The target is the ribonuclease VapC from an Actinomycetes bacterium, possibly one domain of it: MTFVDTSALYALLDAGDENHERASAWFSGPARADGATLMTHNYVVVETAALVHRRIGAEGVQALLEDLIPVLDVAFVDEPLHRAAASAFLAGARRGLSLVDWASFELMRYRGILLAFAFDRDFERAGFSTVP

The starting binder is a 116-residue nanobody: EVQLVESGGGLVQAGGSLRLFCAASGFTFDYLMMAWLRQAPGKRREWVALILRSGYTFYADSVKDRFTISRDNAKNTVSLQMNSLKPEDTAIYFCARIDPGNRQLWGQGTQVTVSS

This is the structural model for those sequences.
């Protein structure tokens, strides 16, 4: 099971992104392996939709929400997970990590997910492995 | 109930070109993400190209800049233009539909053989 971060979803949709080619190769190849499951959560979906809308426009948001997200398993952040993420954010939020990042880390730890499709070093600093 | 039928395979010399076609039936074609994958003898399946309903395309490194995936939603077809073919491209090529939740339906495949 692989967690999908905002940085990866954005890289897939923006051909000018520095990570676009690496994201595309992984998404079209290794991500299609038998038994592979890609998942994310709704805070990532909201964050990505806002970023894509601002940087690409409505066509990008349509591709994200109608074509790309449906291939993922989307977990909805419930009240316990939200409170855990908010508490971790407030306790450890010296620099550089968003509430969305903390929600991602809490979800991954709770579900035993070790691998992230991401171009953000913060996942590795949090003890996860990244792909590509 | 979607059926996928590949065609356009054959024998071609290295450096040559070939165009594969995939005809879809059983309907709601414009809703789906489509792909091409291949399997060489004794090798694992390799996904080579992906196309979203919206026209966004993604390629494996092994075929980038040589292969082009396209779709024609009015004709319910997906095609794969393969240029600068190499012996390593020899495989059975499958068209695939990828449904929500990464569920996959494959066609029967078409053989591509690239001679030295």
């Amino acid at each position: 099971m692989t967690f999908v971060d905002t940085s990866a979803l954005y890289a897939l949709l923006d051909a000018g992104d520095e990570n676009h080619e690496r994201a595309s190769a992984w998404f079209s190849g290794p991500a299609r392996a038998d038994g592979a499951t890609l998942m994310t959560h709704n805070y990532v979906v909201v964050e990505t939709a806002a970023l894509v809308h601002r940087r690409i426009g409505a066509e990008g948001v349509q591709a994200l929400l109608e074509d790309l997200i449906p291939v993922l398993d989307v977990a909805f952040v419930d009240e316990p997970l939200h409170r855990a993420a908010a508490s971790a954010f407030l306790a450890g939020a010296r620099r550089g990590l968003s509430l969305v990042d903390w929600a991602s880390f809490e979800l991954m730890r709770y579900r035993g997910i070790l691998l992230a499709f991401a171009f953000d070093r913060d996942f590795e600093r949090a003890g996860f492995s990244t792909v590509p | 109930e979607v059926q996928l039928v590949e065609s356009g395979g054959g024998l071609v010399q290295a450096g040559g070109s070939l165009r594969l076609f995939c005809a879809a039936s059983g309907f709601t074609f414009d809703y789906l993400m489509m792909a091409w994958l291949r399997q060489a003898p004794g090798k694992r399946r390799e996904w080579v190209a992906l196309i979203l309903r919206s026209g966004y395309t993604f390629y494996a490194d092994s075929v980038k800049d040589r292969f082009t995936i396209s779709r024609d939603n009015a004709k319910n077809t997906v095609s794969l233009q393969m240029n600068s073919l190499k012996p390593e491209d020899t495989a059975i090529y499958f068209c695939a539909r990828i449904d929500p939740g990464n569920r996959q339906l494959w066609g029967q495949g078409t053989q591509v053989t690239v001679s030295s």

The site is largely helical. On the target, Leu12, Leu13, Phe27 and Val71 offer hydrophobic surface, bordered by acidic Glu66 and Asp67 and by Arg32, which leads into a loop. All structures here are predicted, and the binding outcomes are computed from them rather than measured.

Each mutant carries substitutions in the nanobody and is compared with the parent sequence, the best design so far. Numbering runs sequentially along each chain and follows no antibody scheme.

Problem: In CDR2, Tyr56 packs on the target's Leu13 and Ala63. In CDR3, Asn102 hydrogen-bonds to the target's Arg32 and Ala36 backbone. With tyrosine 56 to leucine and asparagine 102 to glycine, is predicted binding stronger or weaker?

Solution: Weaker, so the parent stays. Leu56 only grazes the target, and Gly102 makes no steady contact. Losing the asparagine's hydrogen bonds may matter, but the substitutions are not tested separately.

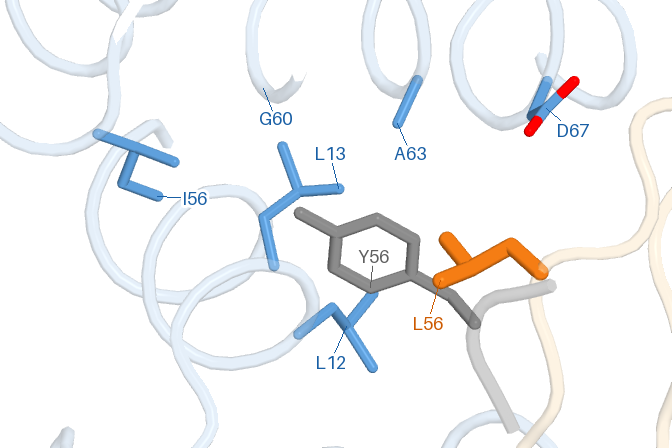
Tyrosine 56 to leucine near target Leu13, Ala63 and Asp67, with the old side chain gray, the new one orange and the target's residues blue. Each close-up shows one of several predicted models, with close polar atoms joined by dashes; the text goes by what most predictions agree on, which may be fewer bonds.

Problem: Gln104 in CDR3 hydrogen-bonds to the target's Arg32 backbone. Is modelled binding better when tyrosine 56 to leucine is paired instead with glutamine 104 to methionine?

Solution: Better, yes, and this becomes the parent. The pose shifts: Leu56 packs on the target's Leu13, Asp67 and Leu68 and forms a backbone hydrogen bond to Asp67, while Met104 merely brushes Arg32. Leucine may nestle better in this arrangement, though the previous mutant shows that it guarantees no gain.

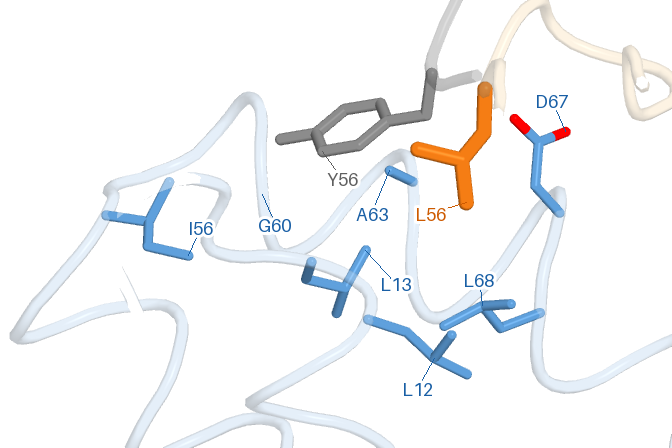
Tyrosine 56 to leucine beside target Leu13, Asp67 and Leu68.

Problem: Arg53 in CDR2 now grazes the target's Glu66, Asp67 and Pro70, and Arg103 in CDR3 grazes its Asp34. What do arginine 53 to valine and arginine 103 to tyrosine do to predicted affinity?

Solution: They reduce it sharply. Val53 makes a backbone hydrogen bond to the target's Asp67, but Tyr103 finds no steady partner, and the binder's Gly101 and Asn102 lose bonds to the target loop. Removing positive charge near acidic residues may contribute.

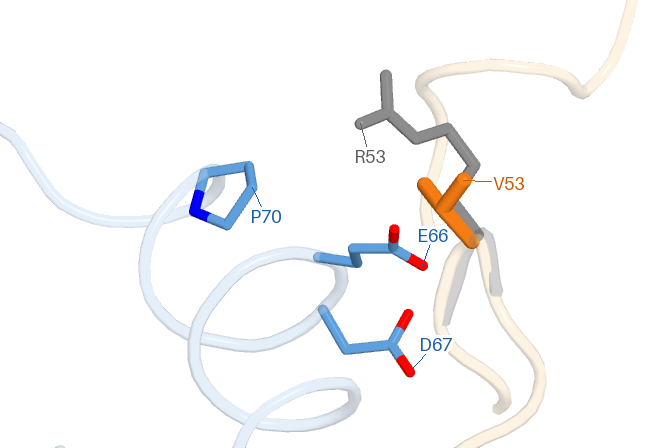
Arginine 53 to valine near target Glu66, Asp67 and Pro70.

Problem: Leu52 in CDR2 packs on the target's Asp67 and Leu68. Would you rate leucine 52 to arginine as positive, negative or null for computed affinity?

Solution: Strongly negative, most likely, and no reliable pose emerges. Although the target's Asp67 might seem an inviting partner, the arginine would probably have to bury its charge against hydrophobic surface.

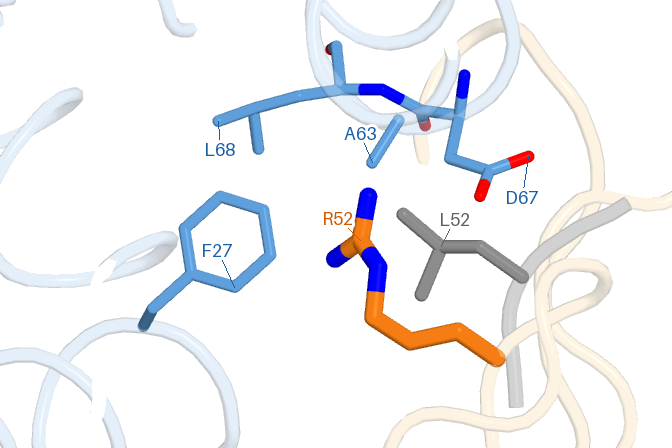
Leucine 52 to arginine among target Phe27, Asp67 and Leu68.

Problem: Met104 only brushes the target's Arg32. Is a gain, a loss or no change expected from methionine 104 to asparagine?

Solution: A large loss, with no convincing placement of the binder. So light a contact does not explain this. Both glutamine and methionine allow a pose, so side-chain length may count.

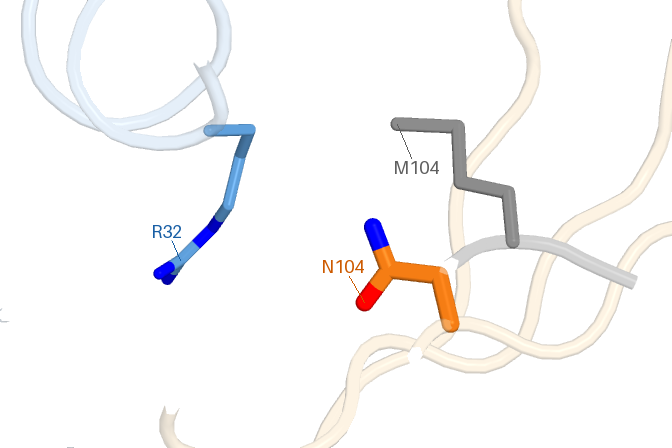
Methionine 104 to asparagine beside target Arg32.

Problem: Leu56 lies against the target's Leu13, Asp67 and Leu68, and Arg103 grazes its Asp34. Do leucine 56 to tyrosine and arginine 103 to glycine give a stronger or weaker predicted binder?

Solution: Much weaker, and the pose becomes uncertain. Tyrosine is accommodated in the starting design but may not suit the shifted arrangement. Alternatively, glycine may loosen CDR3.

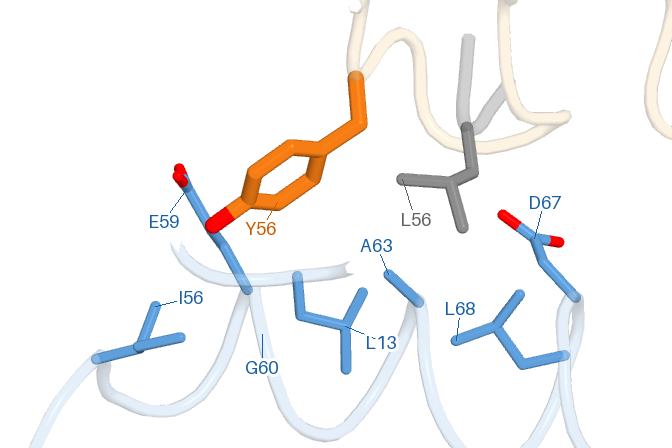
Leucine 56 to tyrosine near target Leu13, Asp67 and Leu68.

Problem: Leu32 in CDR1 has no steady target contact, and Met104 skims the target's Arg32. Is modelled binding better after leucine 32 to valine and methionine 104 to threonine, or not?

Solution: It is far worse, with no dependable pose. The contacts offer little explanation. Another short side chain at 104 fits the idea that length counts, but the valine could also be responsible.

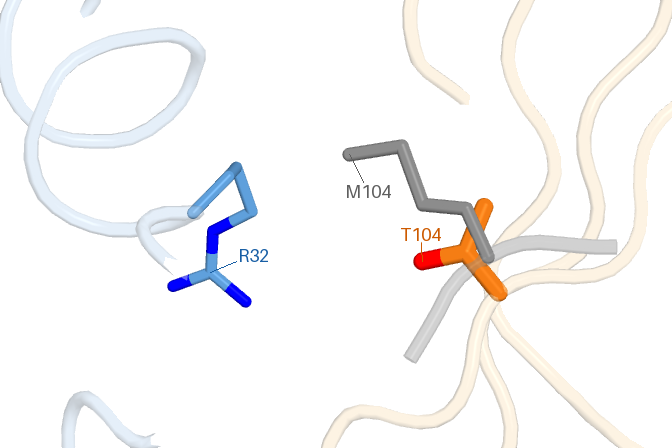
Methionine 104 to threonine near target Arg32, with the mutant laid onto the parent's pose.

Problem: Leu52 packs on the target's Asp67 and Leu68, and Ser54, also in CDR2, hydrogen-bonds to its Glu66 and Asp67. What do leucine 52 to phenylalanine and serine 54 to histidine do to predicted affinity?

Solution: They raise it, and both are carried forward. Phe52 keeps the leucine's contacts and also reaches the target's Phe27 and Val71. His54 packs on the target's Glu66 and Asp67 and still hydrogen-bonds to Asp67. The binder's Leu32 now meets the target's Pro70 and Val71. The phenyl ring plausibly fills the hydrophobic patch better, though neither substitution can be credited alone.

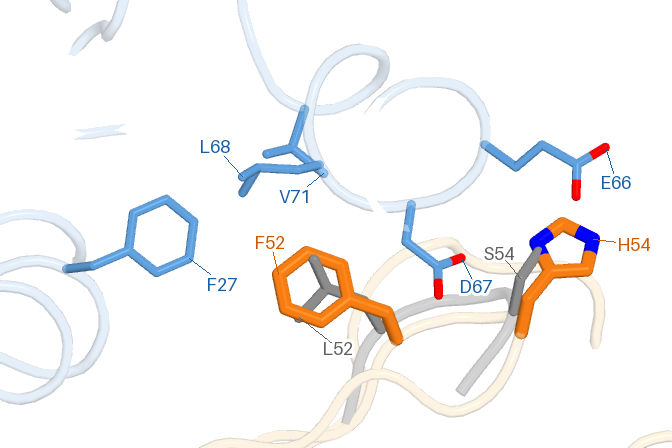
Leucine 52 to phenylalanine and serine 54 to histidine with target Phe27, Glu66, Asp67, Leu68 and Val71.

Problem: Leu56 now packs on the target's Leu13 and Asp67, with a backbone hydrogen bond to the latter. Is leucine 56 to isoleucine positive, negative or null for computed affinity?

Solution: Strongly negative, most likely. Ile56 still touches the target's Asp67 but loses the hydrogen bond and the contact with Leu13. Isoleucine is just as hydrophobic, so its branching next to the backbone is the likely difficulty.

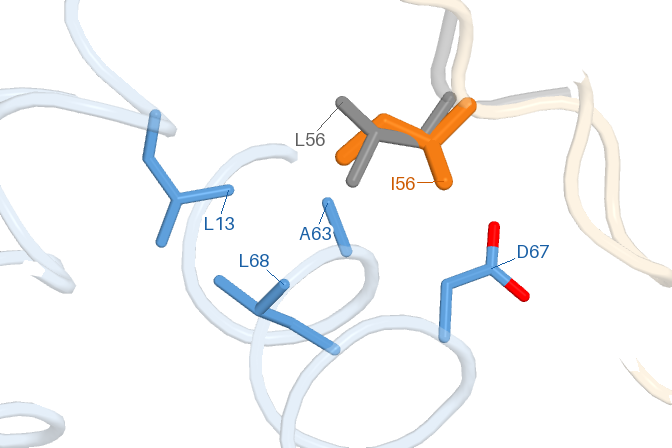
Leucine 56 to isoleucine beside target Leu13 and Asp67.

Problem: Leu32 rests on the target's Pro70 and Val71. Asn102 hydrogen-bonds to the target's Arg32 and to the backbone of Ala31, Ala33 and Ala36. Should we expect gain, loss or no change from leucine 32 to isoleucine with asparagine 102 to tyrosine?

Solution: A large predicted loss, without a trustworthy pose. A bulky ring probably cannot reproduce the small amide's bonds to the loop, although the isoleucine may share the blame.

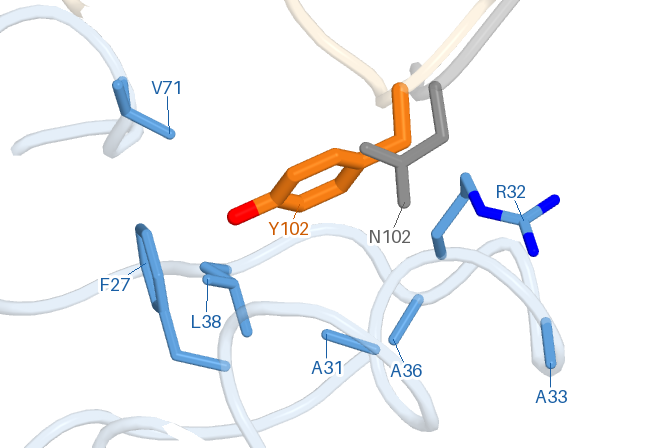
Asparagine 102 to tyrosine near target Ala31, Arg32, Ala33 and Ala36.

Problem: Phe52 contacts the target's Phe27, Asp67, Leu68 and Val71, while Leu56 contacts its Leu13 and Asp67. With phenylalanine 52 to tyrosine and leucine 56 to phenylalanine, is the mutant predicted to bind more strongly or more weakly?

Solution: Far more weakly, and it cannot be placed with confidence. Both substitutions add bulk, so crowding is plausible, as is a cost for burying the tyrosine's hydroxyl.

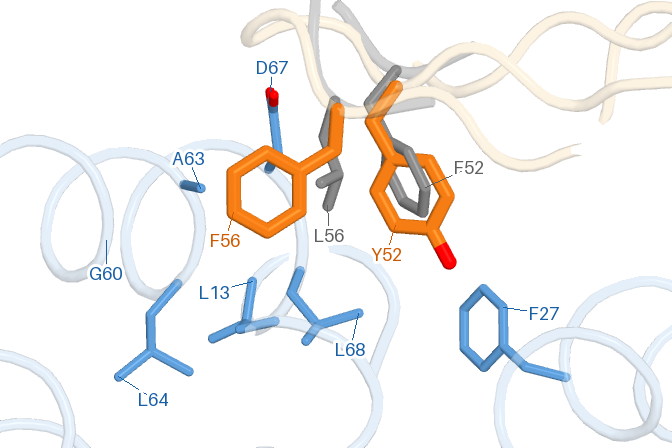
Phenylalanine 52 to tyrosine and leucine 56 to phenylalanine near target Leu13, Phe27, Asp67 and Leu68, laid onto the parent's pose.

Problem: In CDR2, Gly55 grazes the target's Asp67, and Phe58 packs on its Leu12, His20, Ser24 and Phe27. Is modelled binding better after glycine 55 to glutamate and phenylalanine 58 to tryptophan?

Solution: No, it is much worse. Glu55 hardly touches the target's Asp67, and Trp58 exchanges the target's His20 for Leu68. The binder's Leu56 loses the target's Leu13, and CDR3 loses hydrogen bonds to the loop. The larger ring may displace the binder, or the glutamate may be repelled by the aspartate.

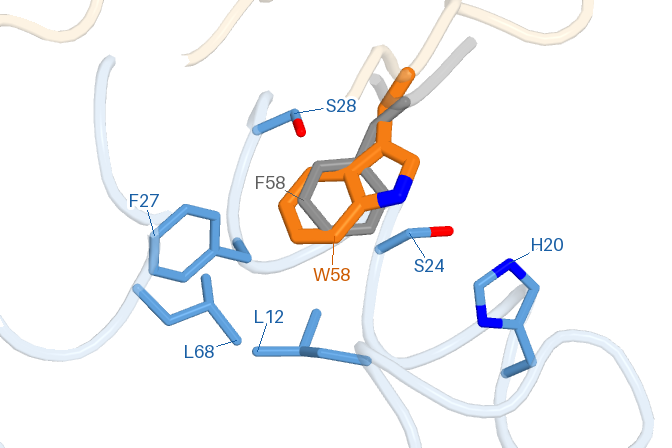
Phenylalanine 58 to tryptophan among target Leu12, His20, Ser24, Phe27 and Leu68.

Problem: Thr57 in CDR2 makes no steady contact with the target. What does threonine 57 to alanine do to predicted affinity?

Solution: It raises it, and this mutant becomes the parent sequence. Ala57 has no steady contact either, so the contacts do not explain the gain. An indirect effect on its neighbours Leu56 and Phe58 is possible.

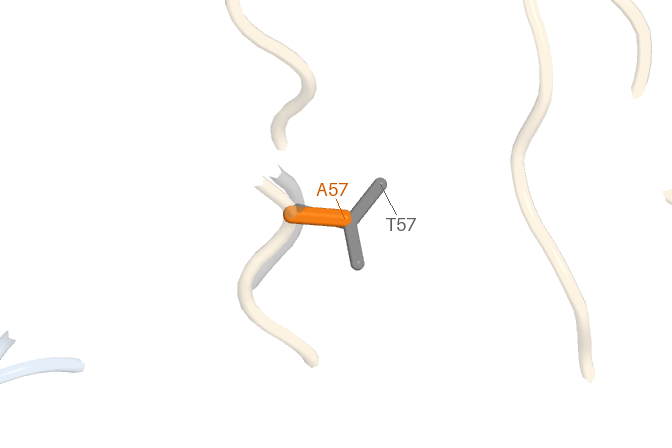
Threonine 57 to alanine, with no target residue close enough to be drawn.

Problem: Asp30 in CDR1 has no steady target contact, and Arg53 grazes the target's Asp67. Are aspartate 30 to asparagine and arginine 53 to asparagine together positive, negative or null for computed affinity?

Solution: Null, most likely, and the parent is kept. The asparagines engage no more than their predecessors, though the binder's His54 gains a hydrogen bond to the target's Glu66 backbone. A positive charge at 53 appears dispensable here, so its removal alone is a doubtful explanation for the earlier valine mutant.

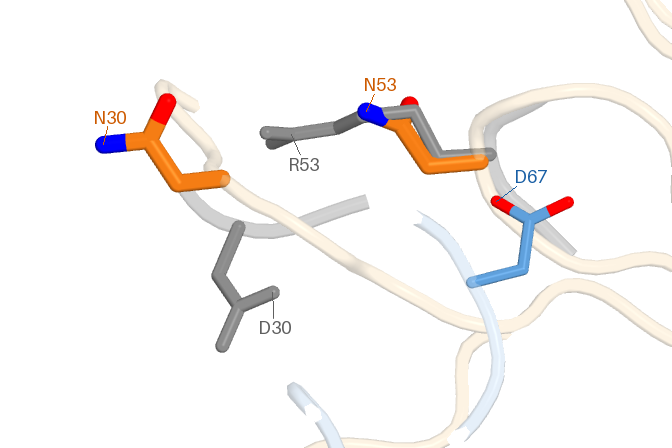
Arginine 53 to asparagine and aspartate 30 to asparagine, shown with target Asp67.

Problem: His54 packs on the target's Glu66 and Asp67, bonding to Asp67 through both side chain and backbone. Is the prediction gain, loss or no change for histidine 54 to glutamine?

Solution: Essentially no change, so histidine stays. Gln54 keeps the packing and backbone bond with the target's Asp67 but gives up the other contacts, suggesting that the ring is not essential.

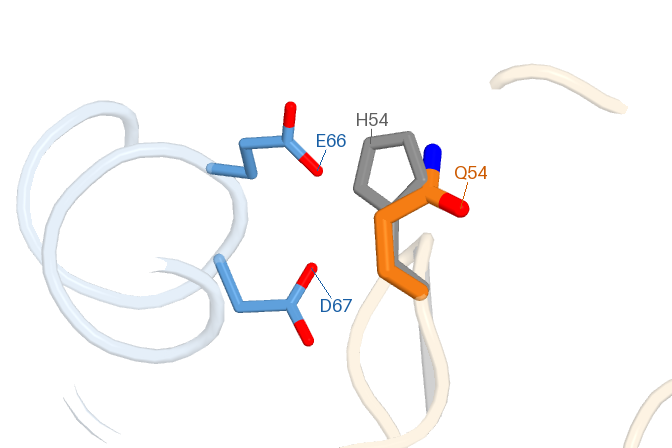
Histidine 54 to glutamine beside target Glu66 and Asp67.

Problem: In CDR3, Ile98 packs on the target's Arg32, and Gly101 shares a backbone-to-backbone hydrogen bond with its Gly35. Do isoleucine 98 to leucine and glycine 101 to asparagine make a stronger or weaker predicted binder?

Solution: Weaker. Leu98 only skims the target's Arg32, and Asn101 has no steady contact. Glycine's flexibility may permit the close approach to the loop, but either substitution could cause the loss.

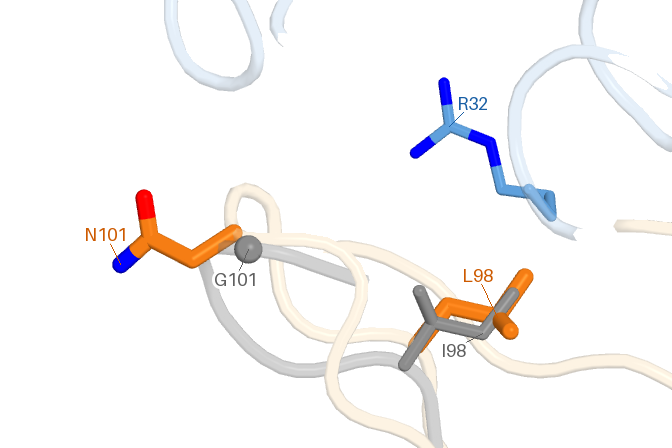
Isoleucine 98 to leucine and glycine 101 to asparagine, shown with target Arg32.

The best design overall is the threonine 57 to alanine mutant, which also carries Phe52, His54, Leu56 and Met104. Its modelled interface is confident, and it is predicted to bind far better than the start: EVQLVESGGGLVQAGGSLRLFCAASGFTFDYLMMAWLRQAPGKRREWVALIFRHGLAFYADSVKDRFTISRDNAKNTVSLQMNSLKPEDTAIYFCARIDPGNRMLWGQGTQVTVSS

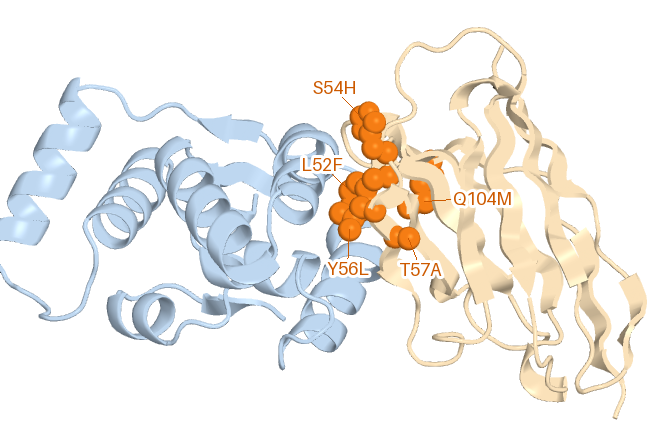
The final complex, with the target pale blue, the binder pale orange and the side chains that differ from the start as orange spheres.

The predictions favor a closely fitted hydrophobic CDR2. Phenylalanine at binder position 52 covers the target's Phe27, Leu68 and Val71, leucine at 56 reaches its Leu13, and phenylalanine at 58 lies over its Leu12 and Phe27. The target's Asp67 takes backbone hydrogen bonds from binder positions 54 to 56, with histidine or glutamine serving at 54. Alanine is preferred to threonine at 57, for reasons that remain unclear.

In CDR3, the predictions favor keeping Gly101 and Asn102 for hydrogen bonds to the target's stretch from Ala31 to Ala36, with Ile98 and Met104 against its Arg32. They argue most directly against arginine at binder position 52, isoleucine at 56 and asparagine at 104. Evidence from paired substitutions also cautions against larger rings at 52, 56 and 58, acid at 55, and replacing Asn102 or Arg103.